Antibody variants against an Anaerobacillus DUF2524 protein

The target was a DUF2524 domain-containing protein from Anaerobacillus, possibly just one domain of it: MATHEQVKEQLQQVGEILQLAEEQLNSAKQVQGGDDIKYDEAQLQLEQINNHIERLLMSATPEQRDQLFRARQQVNQMQNKMILGI

The starting antibody Fv, numbered sequentially along each chain, was: VH: EVQLLESGGGLVQPGGSLRLSCAASGFTSYARYLSWVRQAPGKGLEWVSSIFGSLGTTYYADSVKGRFTISRDNSKNTLYLQMNSLRAEDTAVYYCARPYYDEESDGIYNLVWGQGTTVTVSS VL: QAVLTQPASLSASPGASASLTCTLRSGILVGLRYIYWYQQKPGSPPQYLLRYYSDSDKQQGSGVPSRFSGSKDASANAGILLISGLQSEDEADYYCMIIAINLLVFGGGTKLTVL

Backbone model:
């Protein structure tokens, strides 16, 4: 079973990665070709954190699922933005 | 004016190979996500493959995994699809697509599609 | 089960409205997804119409008439494309799409006939 601390740490990491991804999205709008490596790395971190959330969901209690499910949706929404360039 | 132009389609026997190209012109921004989408005669749209970023992370539909390879050449603004071990069910119009942001029309975000190139796999 | 399900066909009279649905599979919540809509006429590539997330986060494609609009029906877990004041040129195939983990996922398409 996922512990309260594991879920709390994962949700904090989601927030941090979402902020980094948004920064890269905004930077890409201002500077073409610059920081392609950082943009790619942010997208890969979103993909990795999504996989971690999926694993936690497999062992989550009913109470933990709401938080993790919403976090996954926020990650997916940011991925959409980075792929289509909002 | 932005344009995507696919080429390399044709008639090929089952088991054969083709390489599709998609040349991009008129875009003011670099595309980080490029896709191939196909449409069999009388059927709907089917995503085939995508390539993301300068690191070149690739994604494939299960139906083409192991047989198709997506790649890009940034110096030529060209996307490629190497298709091997072709089957009759690969017969389709193949479109390339990429994100587009038009600063002059205040931020329309969408996929721009090429005109397509036709692949026919038949004996 | 398909990820996105659209009815295969829909008919409506000129001047009427058509409501095209795009139903997401169980386990994917429509309320948390951008829904993209494309129109395709015979012999042509798809053309972007609009996207919809919420009334405060939506976008009309360039040159797309305001009679095209998006919405969602949360109880049906569906995205909706509404076309009001139907005209003969609206006869086309309509596709919905979502982005799922760096993949593009299309619905099967709806053929709209205007009679």
């Amino acid at each position: 079973m996922a512990t309260h601390e594991q879920v709390k740490e994962q949700l904090q990491q989601v927030g941090e990665i979402l902020q980094l991804a948004e920064e890269q999205l905004n930077s890409a709008k201002q500077v073409q070709g610059g920081d392609d490596i950082k943009y790619d790395e942010a997208q890969l971190q979103l993909e990795q954190i999504n996989n971690h959330i999926e694993r936690l969901l497999m062992s989550a209690t009913p109470e933990q699922r709401d938080q993790l499910f919403r976090a996954r949706q926020q990650v997916n929404q940011m991925q959409n933005k980075m792929i289509l360039g909002i | 004016e932005v344009q995507l132009l696919e080429s390399g389609g044709g008639l090929v026997q089952p088991g054969g190979s083709l390489r599709l190209s998609c040349a991009a012109s008129g875009f003011t921004s670099y595309a980080r996500y490029l896709s191939w989408v196909r449409q069999a005669p009388g059927k709907g749209l089917e995503w085939v493959s995508s390539i993301f970023g300068s690191l070149g992370t690739t994604y494939y539909a299960d139906s083409v995994k192991g047989r198709f390879t997506i790649s890009r050449d940034n110096s030529k603004n060209t996307l490629y699809l190497q298709m091997n071990s072709l089957r009759a069910e690969d017969t389709a119009v193949y479109y390339c697509a990429r994100p587009y942001y038009d600063e002059e029309s205040d931020g329309i975000y969408n996929l721009v599609w090429g005109q397509g190139t036709t692949v026919t796999v038949s004996s | 089960q398909a990820v996105l399900t659209q009815p295969a066909s829909l008919s409506a009279s000129p001047g009427a409205s058509a409501s095209l649905t795009c139903t997401l599979r169980s386990g994917i919540l429509v309320g948390l997804r951008y829904i993209y809509w494309y129109q395709q006429k015979p012999g042509s590539p798809p053309q972007y119409l609009l996207r919809y997330y919420s009334d405060s986060d939506k976008q009309q494609g360039s040159g797309v008439p305001s009679r095209f609009s998006g919405s969602k029906d949360a109880s049906a877990n569906a995205g909706i494309l509404l076309i009001s004041g139907l005209q003969s040129e609206d006869e086309a195939d309509y596709y919905c799409m979502i982005i799922a983990i760096n993949l593009l996922v299309f619905g099967g398409g709806t053929k709209l006939t205007v009679l």

Every structure and binding outcome here came from prediction, with nothing measured.

The first mutant, heavy-chain P99→M, underperformed the starting design in silico. The CDR-H3 proline had rested against target L84. With methionine, no reliable binding arrangement emerged, so a poor fit of the longer side chain was only a possible explanation.

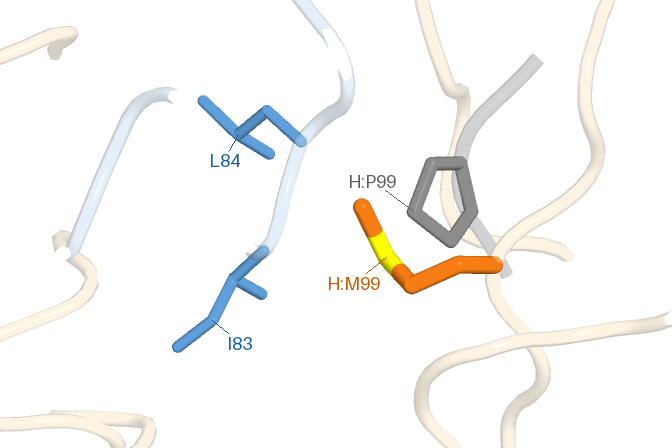
Heavy-chain P99→M, with the old side chain gray, the new one orange, and target I83 and L84 blue. Throughout, dashed lines are the polar contacts of just the one model drawn; the text counts only contacts that most of the models share.

Light-chain G27→A left predicted binding essentially unchanged. Neither residue made a lasting target contact from this CDR-L1 position, and the starting design remained the incumbent.

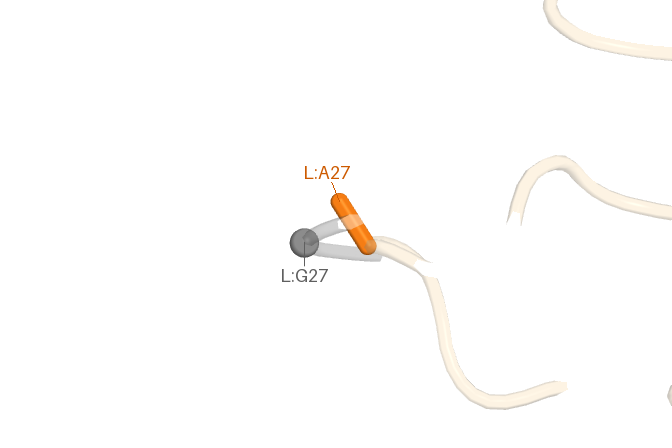
Light-chain G27→A, with no target residue near enough to draw.

Light-chain I101→N was predicted to boost binding greatly. In CDR-L3, isoleucine had only grazed target N50 and Q79, whereas asparagine settled against E47 and N50 and hydrogen-bonded to N51 and Q79. An amide, able to donate and accept hydrogen bonds, probably suited this polar patch better than a hydrocarbon. This mutant became the incumbent.

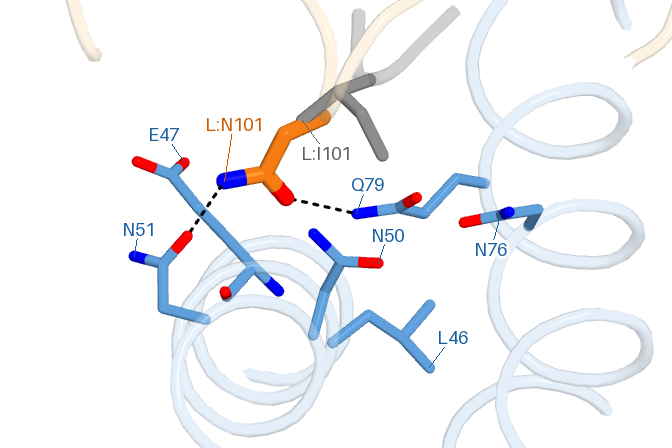
Light-chain I101→N among target E47, N50, N51 and Q79.

Heavy-chain L55→H underperformed the incumbent in silico and was dropped. The CDR-H2 leucine had lain against target I37 and D40, with a backbone hydrogen bond to D40. Histidine merely brushed I37, the binder shifted, and light-chain N101 lost its hydrogen bonds to target N51 and Q79. The polar ring may have fitted badly enough to disturb distant contacts.

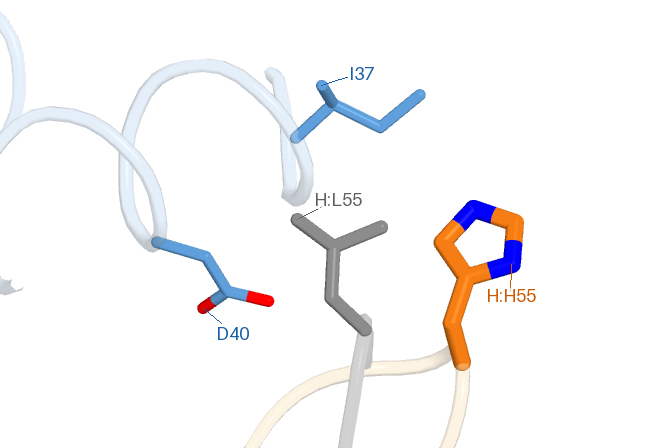
Heavy-chain L55→H beside target I37 and D40.

Pairing heavy-chain Y59→W with light-chain Y53→W made little predicted difference, and the incumbent stayed. Heavy-chain W59, lacking a hydroxyl, gave up hydrogen bonds to target Q43 and E47. Light-chain W53 still lay against target Q73 and reached N76, but lost the hydrogen bond to Q73. The contacts did not explain why these losses cost so little.

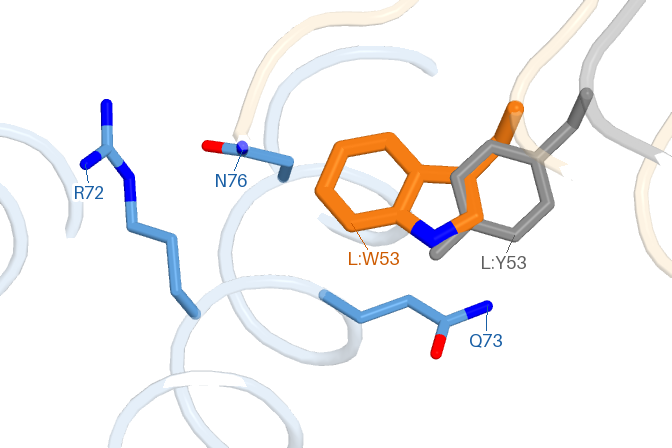
Light-chain Y53→W near target R72, Q73 and N76.

A mutant combining light-chain L32→I and A100→D outperformed the incumbent in silico and replaced it. In CDR-L1, leucine had touched target F69, while the differently branched isoleucine met R72 and Q73. Light-chain position 100 had no stable contact before or after, and light-chain Q59 gained a hydrogen bond to the target's I86 backbone. Better packing may have helped, but neither edit was tested alone.

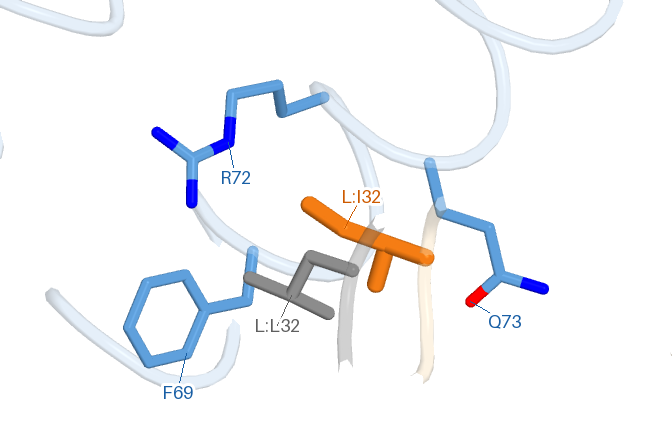
Light-chain L32→I with target F69, R72 and Q73.

Together, heavy-chain Y33→I and light-chain R51→L were predicted to diminish binding sharply, and both were discarded. Heavy-chain I33 retained contact with target I83, and light-chain L51 skimmed I86 where arginine had skimmed G85 too. Elsewhere, heavy-chain P99 and L111 came away from target L84, and light-chain I32 from R72. This loosening apparently outweighed a new salt bridge from heavy-chain R32 to target D40, though either edit could have caused it.

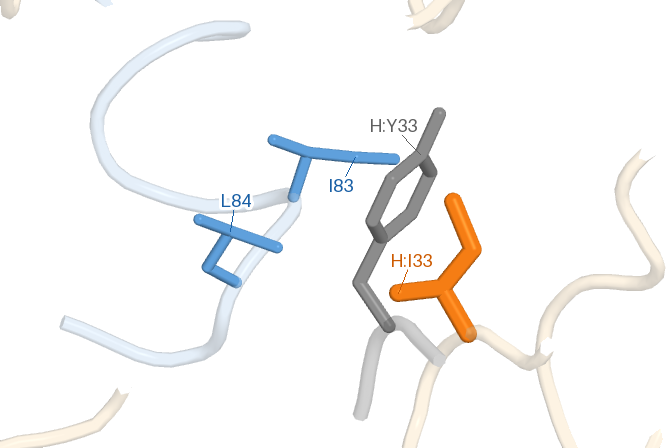
Heavy-chain Y33→I beside target I83 and L84.

With heavy-chain R32→K, predicted binding held level, and the incumbent kept arginine. Both CDR-H1 residues formed a salt bridge with target D36 and leaned on Y39, so either long, positive side chain seemed to serve.

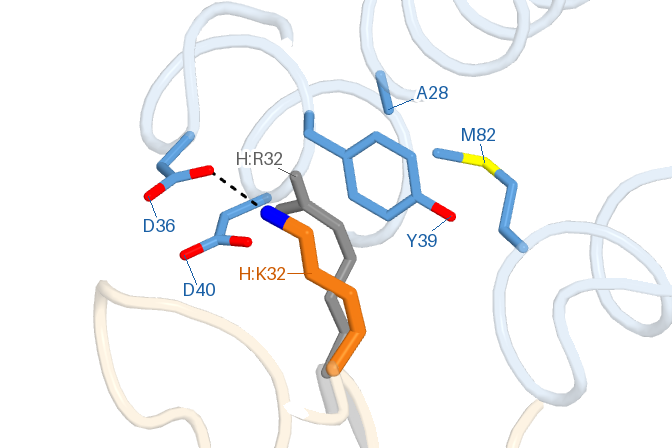
Heavy-chain R32→K near target D36, Y39 and D40.

Light-chain R51→E underperformed in silico and was set aside. The framework arginine's faint contact with target G85 and I86 disappeared, as did the hydrogen bond from light-chain Q59 to I86. Light-chain N101 and N102 also lost their packing against target E47 and Q43, respectively. Either the reversed charge or the shorter reach could have mattered.

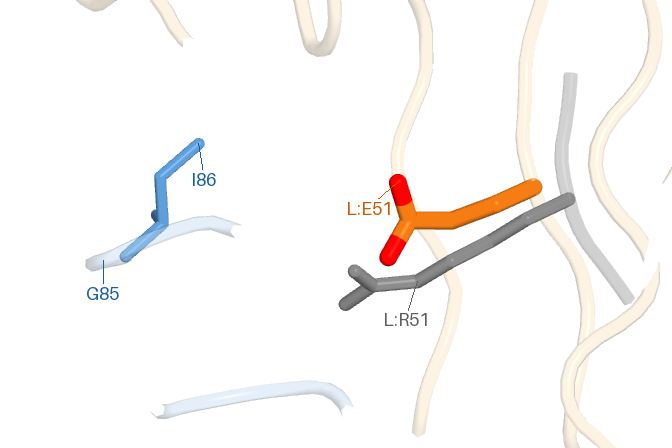
Light-chain R51→E with target G85 and I86.

Light-chain R51→V was predicted to diminish binding, so arginine stayed. Valine likewise lost touch with target G85 and I86, and the light-chain Q59 hydrogen bond vanished. Since a neutral replacement also fell short, losing arginine seemed a likelier cause than gaining a negative charge.

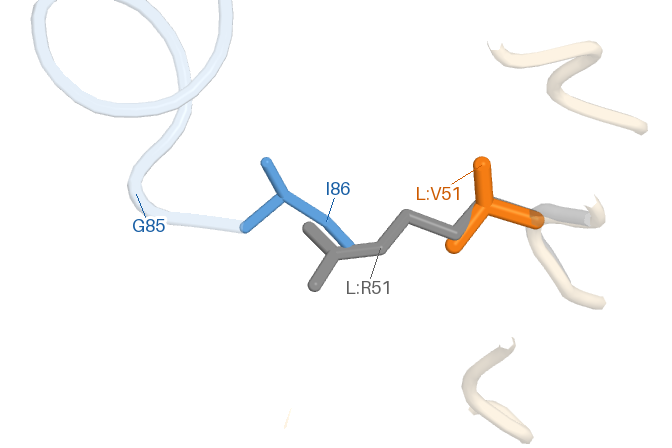
Light-chain R51→V with target G85 and I86.

Heavy-chain L55→I roughly matched the incumbent in silico and was not adopted. Isoleucine let go of target I37 but preserved the packing and backbone hydrogen bond at D40, suggesting that D40 mattered more. The light-chain Q59 bond to target I86 disappeared here too, so that loss alone probably did not explain the light-chain R51 results.

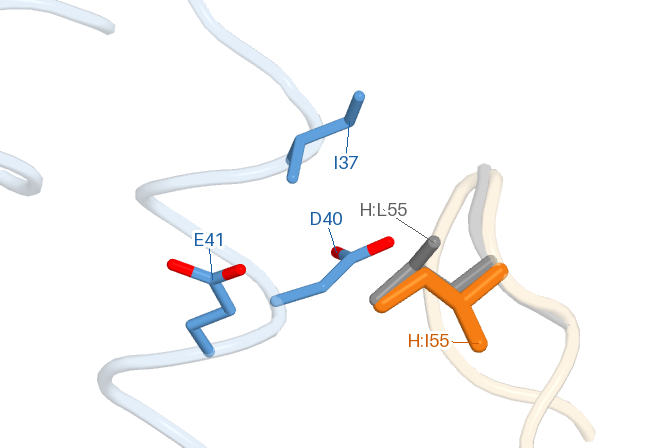
Heavy-chain L55→I beside target I37, D40 and E41.

Light-chain R33→Y was predicted to boost binding, and this mutant became the incumbent. The CDR-L1 arginine had placed its positive charge near target R72, whereas tyrosine hydrogen-bonded to R72 and rested on N76. Light-chain G31 gained a backbone hydrogen bond to target Q73, and light-chain I32 reached N76. Relief of repulsion plausibly helped, even though light-chain D100 now sat near the similarly charged target E54 and heavy-chain L111 eased away from L84.

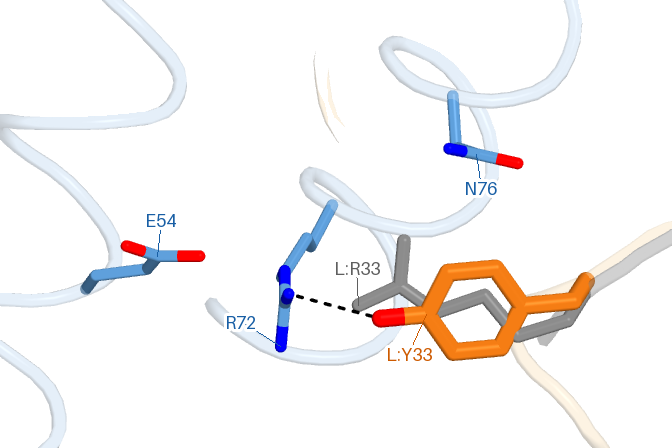
Light-chain R33→Y with target E54, R72 and N76.

The mutant carrying heavy-chain R32→V and T57→L underperformed in silico and went no further. Valine gave up the salt bridge to target D36 and the contact with Y39, while leucine exchanged threonine's packing on target L44 for a glancing touch on D40. Heavy-chain Y30 and A31 picked up contacts with target D36 and Y39, apparently without compensating. The cost could not be divided between the edits.

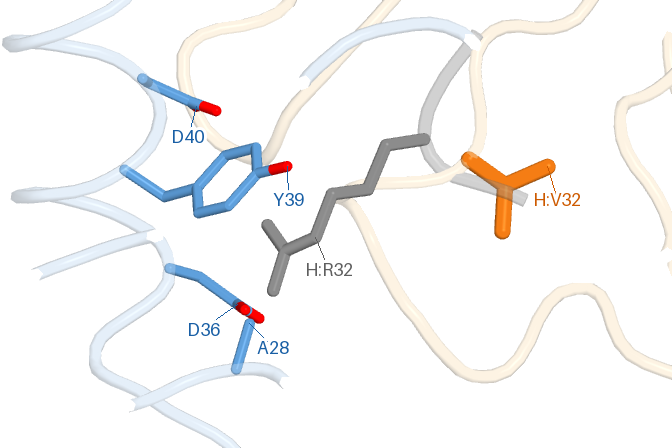
Heavy-chain R32→V near target D36, Y39 and D40.

Heavy-chain Y30→E had no appreciable effect on predicted binding and was not retained. Neither side chain engaged the target consistently, which probably explained the tolerance.

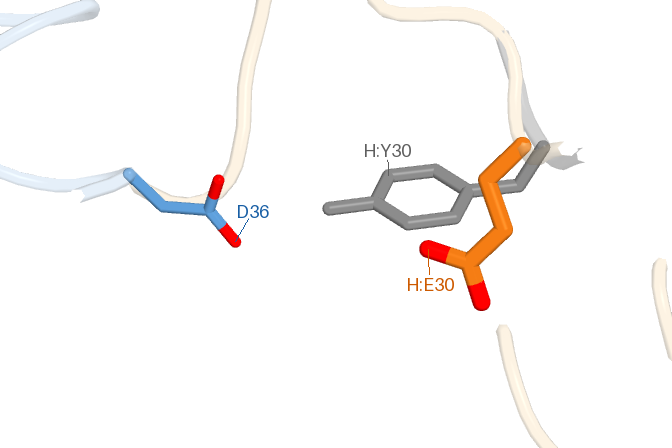
Heavy-chain Y30→E near target D36.

Heavy-chain L111→M performed about as well in silico as the incumbent, which stayed. Both hydrophobic side chains only brushed target L84, and a new contact between heavy-chain Y109 and target I86 brought no evident benefit.

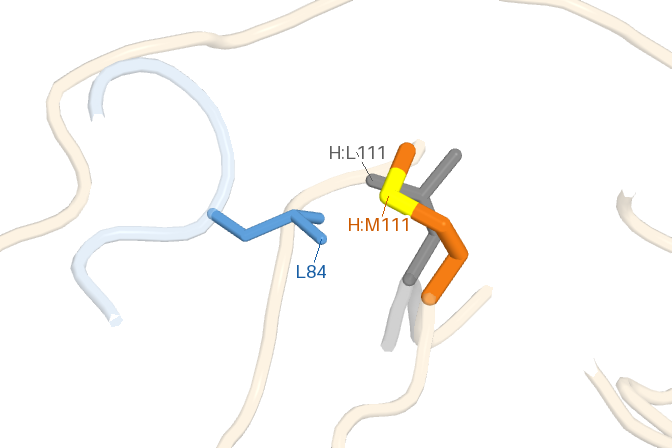
Heavy-chain L111→M beside target L84.

After heavy-chain R32→Y, predicted binding was much the same, and the incumbent stood. Tyrosine replaced the salt bridge to target D36 with a hydrogen bond, stayed against Y39 and reached A28, while heavy-chain S54 gained a hydrogen bond to D40. Positive charge therefore seemed dispensable if the side chain still engaged D36 and Y39.

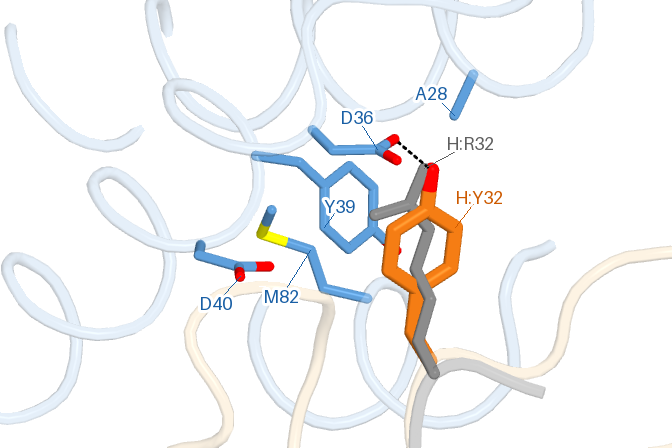
Heavy-chain R32→Y with target A28, D36 and Y39.

Light-chain G31→T with Y53→S was neutral in silico, and neither edit was carried forward. Threonine preserved the hydrogen bond to target Q73, which came from the backbone. In CDR-L2, serine traded tyrosine's hydrogen bond to target Q73 and packing on Q77 for a hydrogen bond to Q77, perhaps an even exchange.

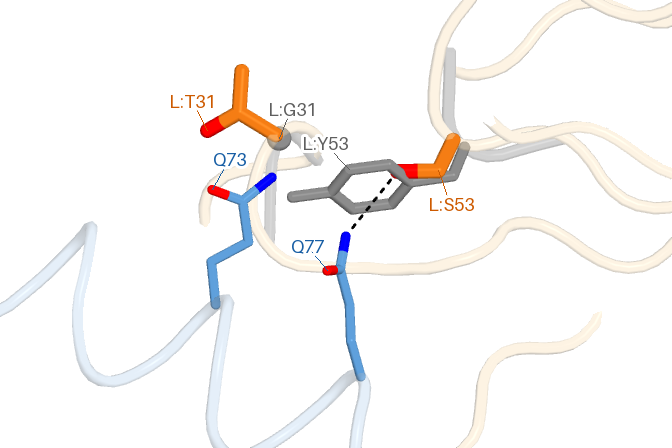
Light-chain Y53→S and G31→T beside target Q73 and Q77.

Combining light-chain G31→T with Y33→P left predicted binding about level and the incumbent in place. The backbone bond to target Q73 persisted, but proline lost tyrosine's hydrogen bond to R72 and scarcely met N76. This suggested that removing arginine had mattered more than adding tyrosine, although a new hydrogen bond from light-chain Y53 to target Q77 may have compensated.

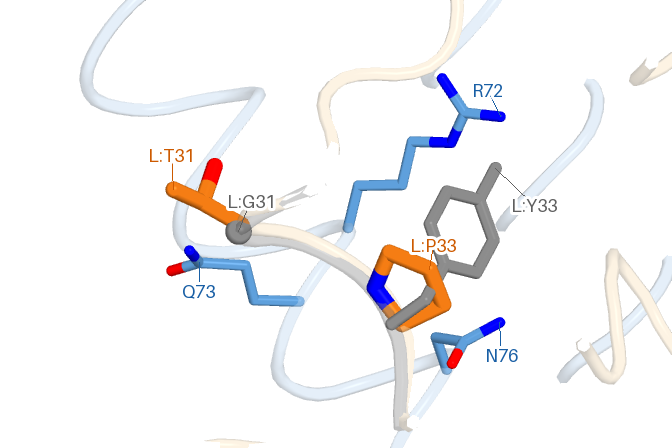
Light-chain Y33→P and G31→T with target R72, Q73 and N76.

The best design overall carried light-chain L32→I, R33→Y, A100→D and I101→N, and it far outperformed the start in silico, with a confidently predicted interface. Its sequence was: VH: EVQLLESGGGLVQPGGSLRLSCAASGFTSYARYLSWVRQAPGKGLEWVSSIFGSLGTTYYADSVKGRFTISRDNSKNTLYLQMNSLRAEDTAVYYCARPYYDEESDGIYNLVWGQGTTVTVSS VL: QAVLTQPASLSASPGASASLTCTLRSGILVGIYYIYWYQQKPGSPPQYLLRYYSDSDKQQGSGVPSRFSGSKDASANAGILLISGLQSEDEADYYCMIIDNNLLVFGGGTKLTVL

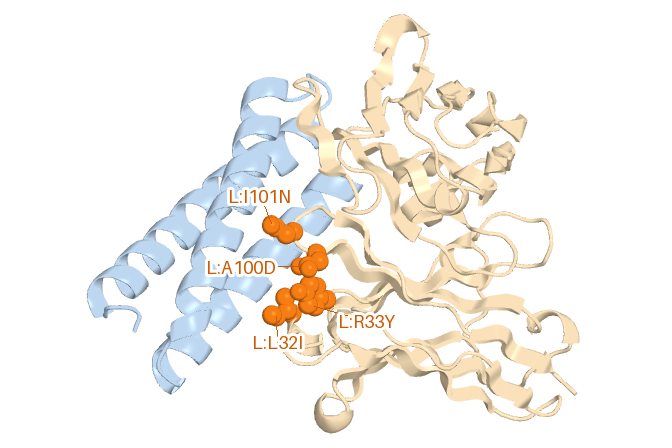
The final complex, with the target pale blue, the binder pale orange and side chains differing from the start as orange spheres.

Taken together, the predictions most clearly favored an amide at light-chain 101, hydrogen-bonding to target N50, N51 and Q79. Near target R72, they favored an uncharged residue at light-chain 33, along with the jointly introduced light-chain I32 and D100. In the final model, that isoleucine lay across target F69, R72, Q73 and N76, and the aspartate formed a salt bridge with R72.

Around target D36, Y39 and D40, the preferred designs offered a long hydrogen-bond donor at heavy-chain 32, an aromatic ring at heavy-chain 52, which was never varied, and leucine or isoleucine at heavy-chain 55. They covered the hydrophobic target I83 and L84 with residues including heavy-chain Y33 and P99 and light-chain Y36 and I99. The predictions argued against arginine at light-chain 33, isoleucine at light-chain 101, methionine at heavy-chain 99, histidine at heavy-chain 55 and replacing light-chain R51, however slight its direct contact looked.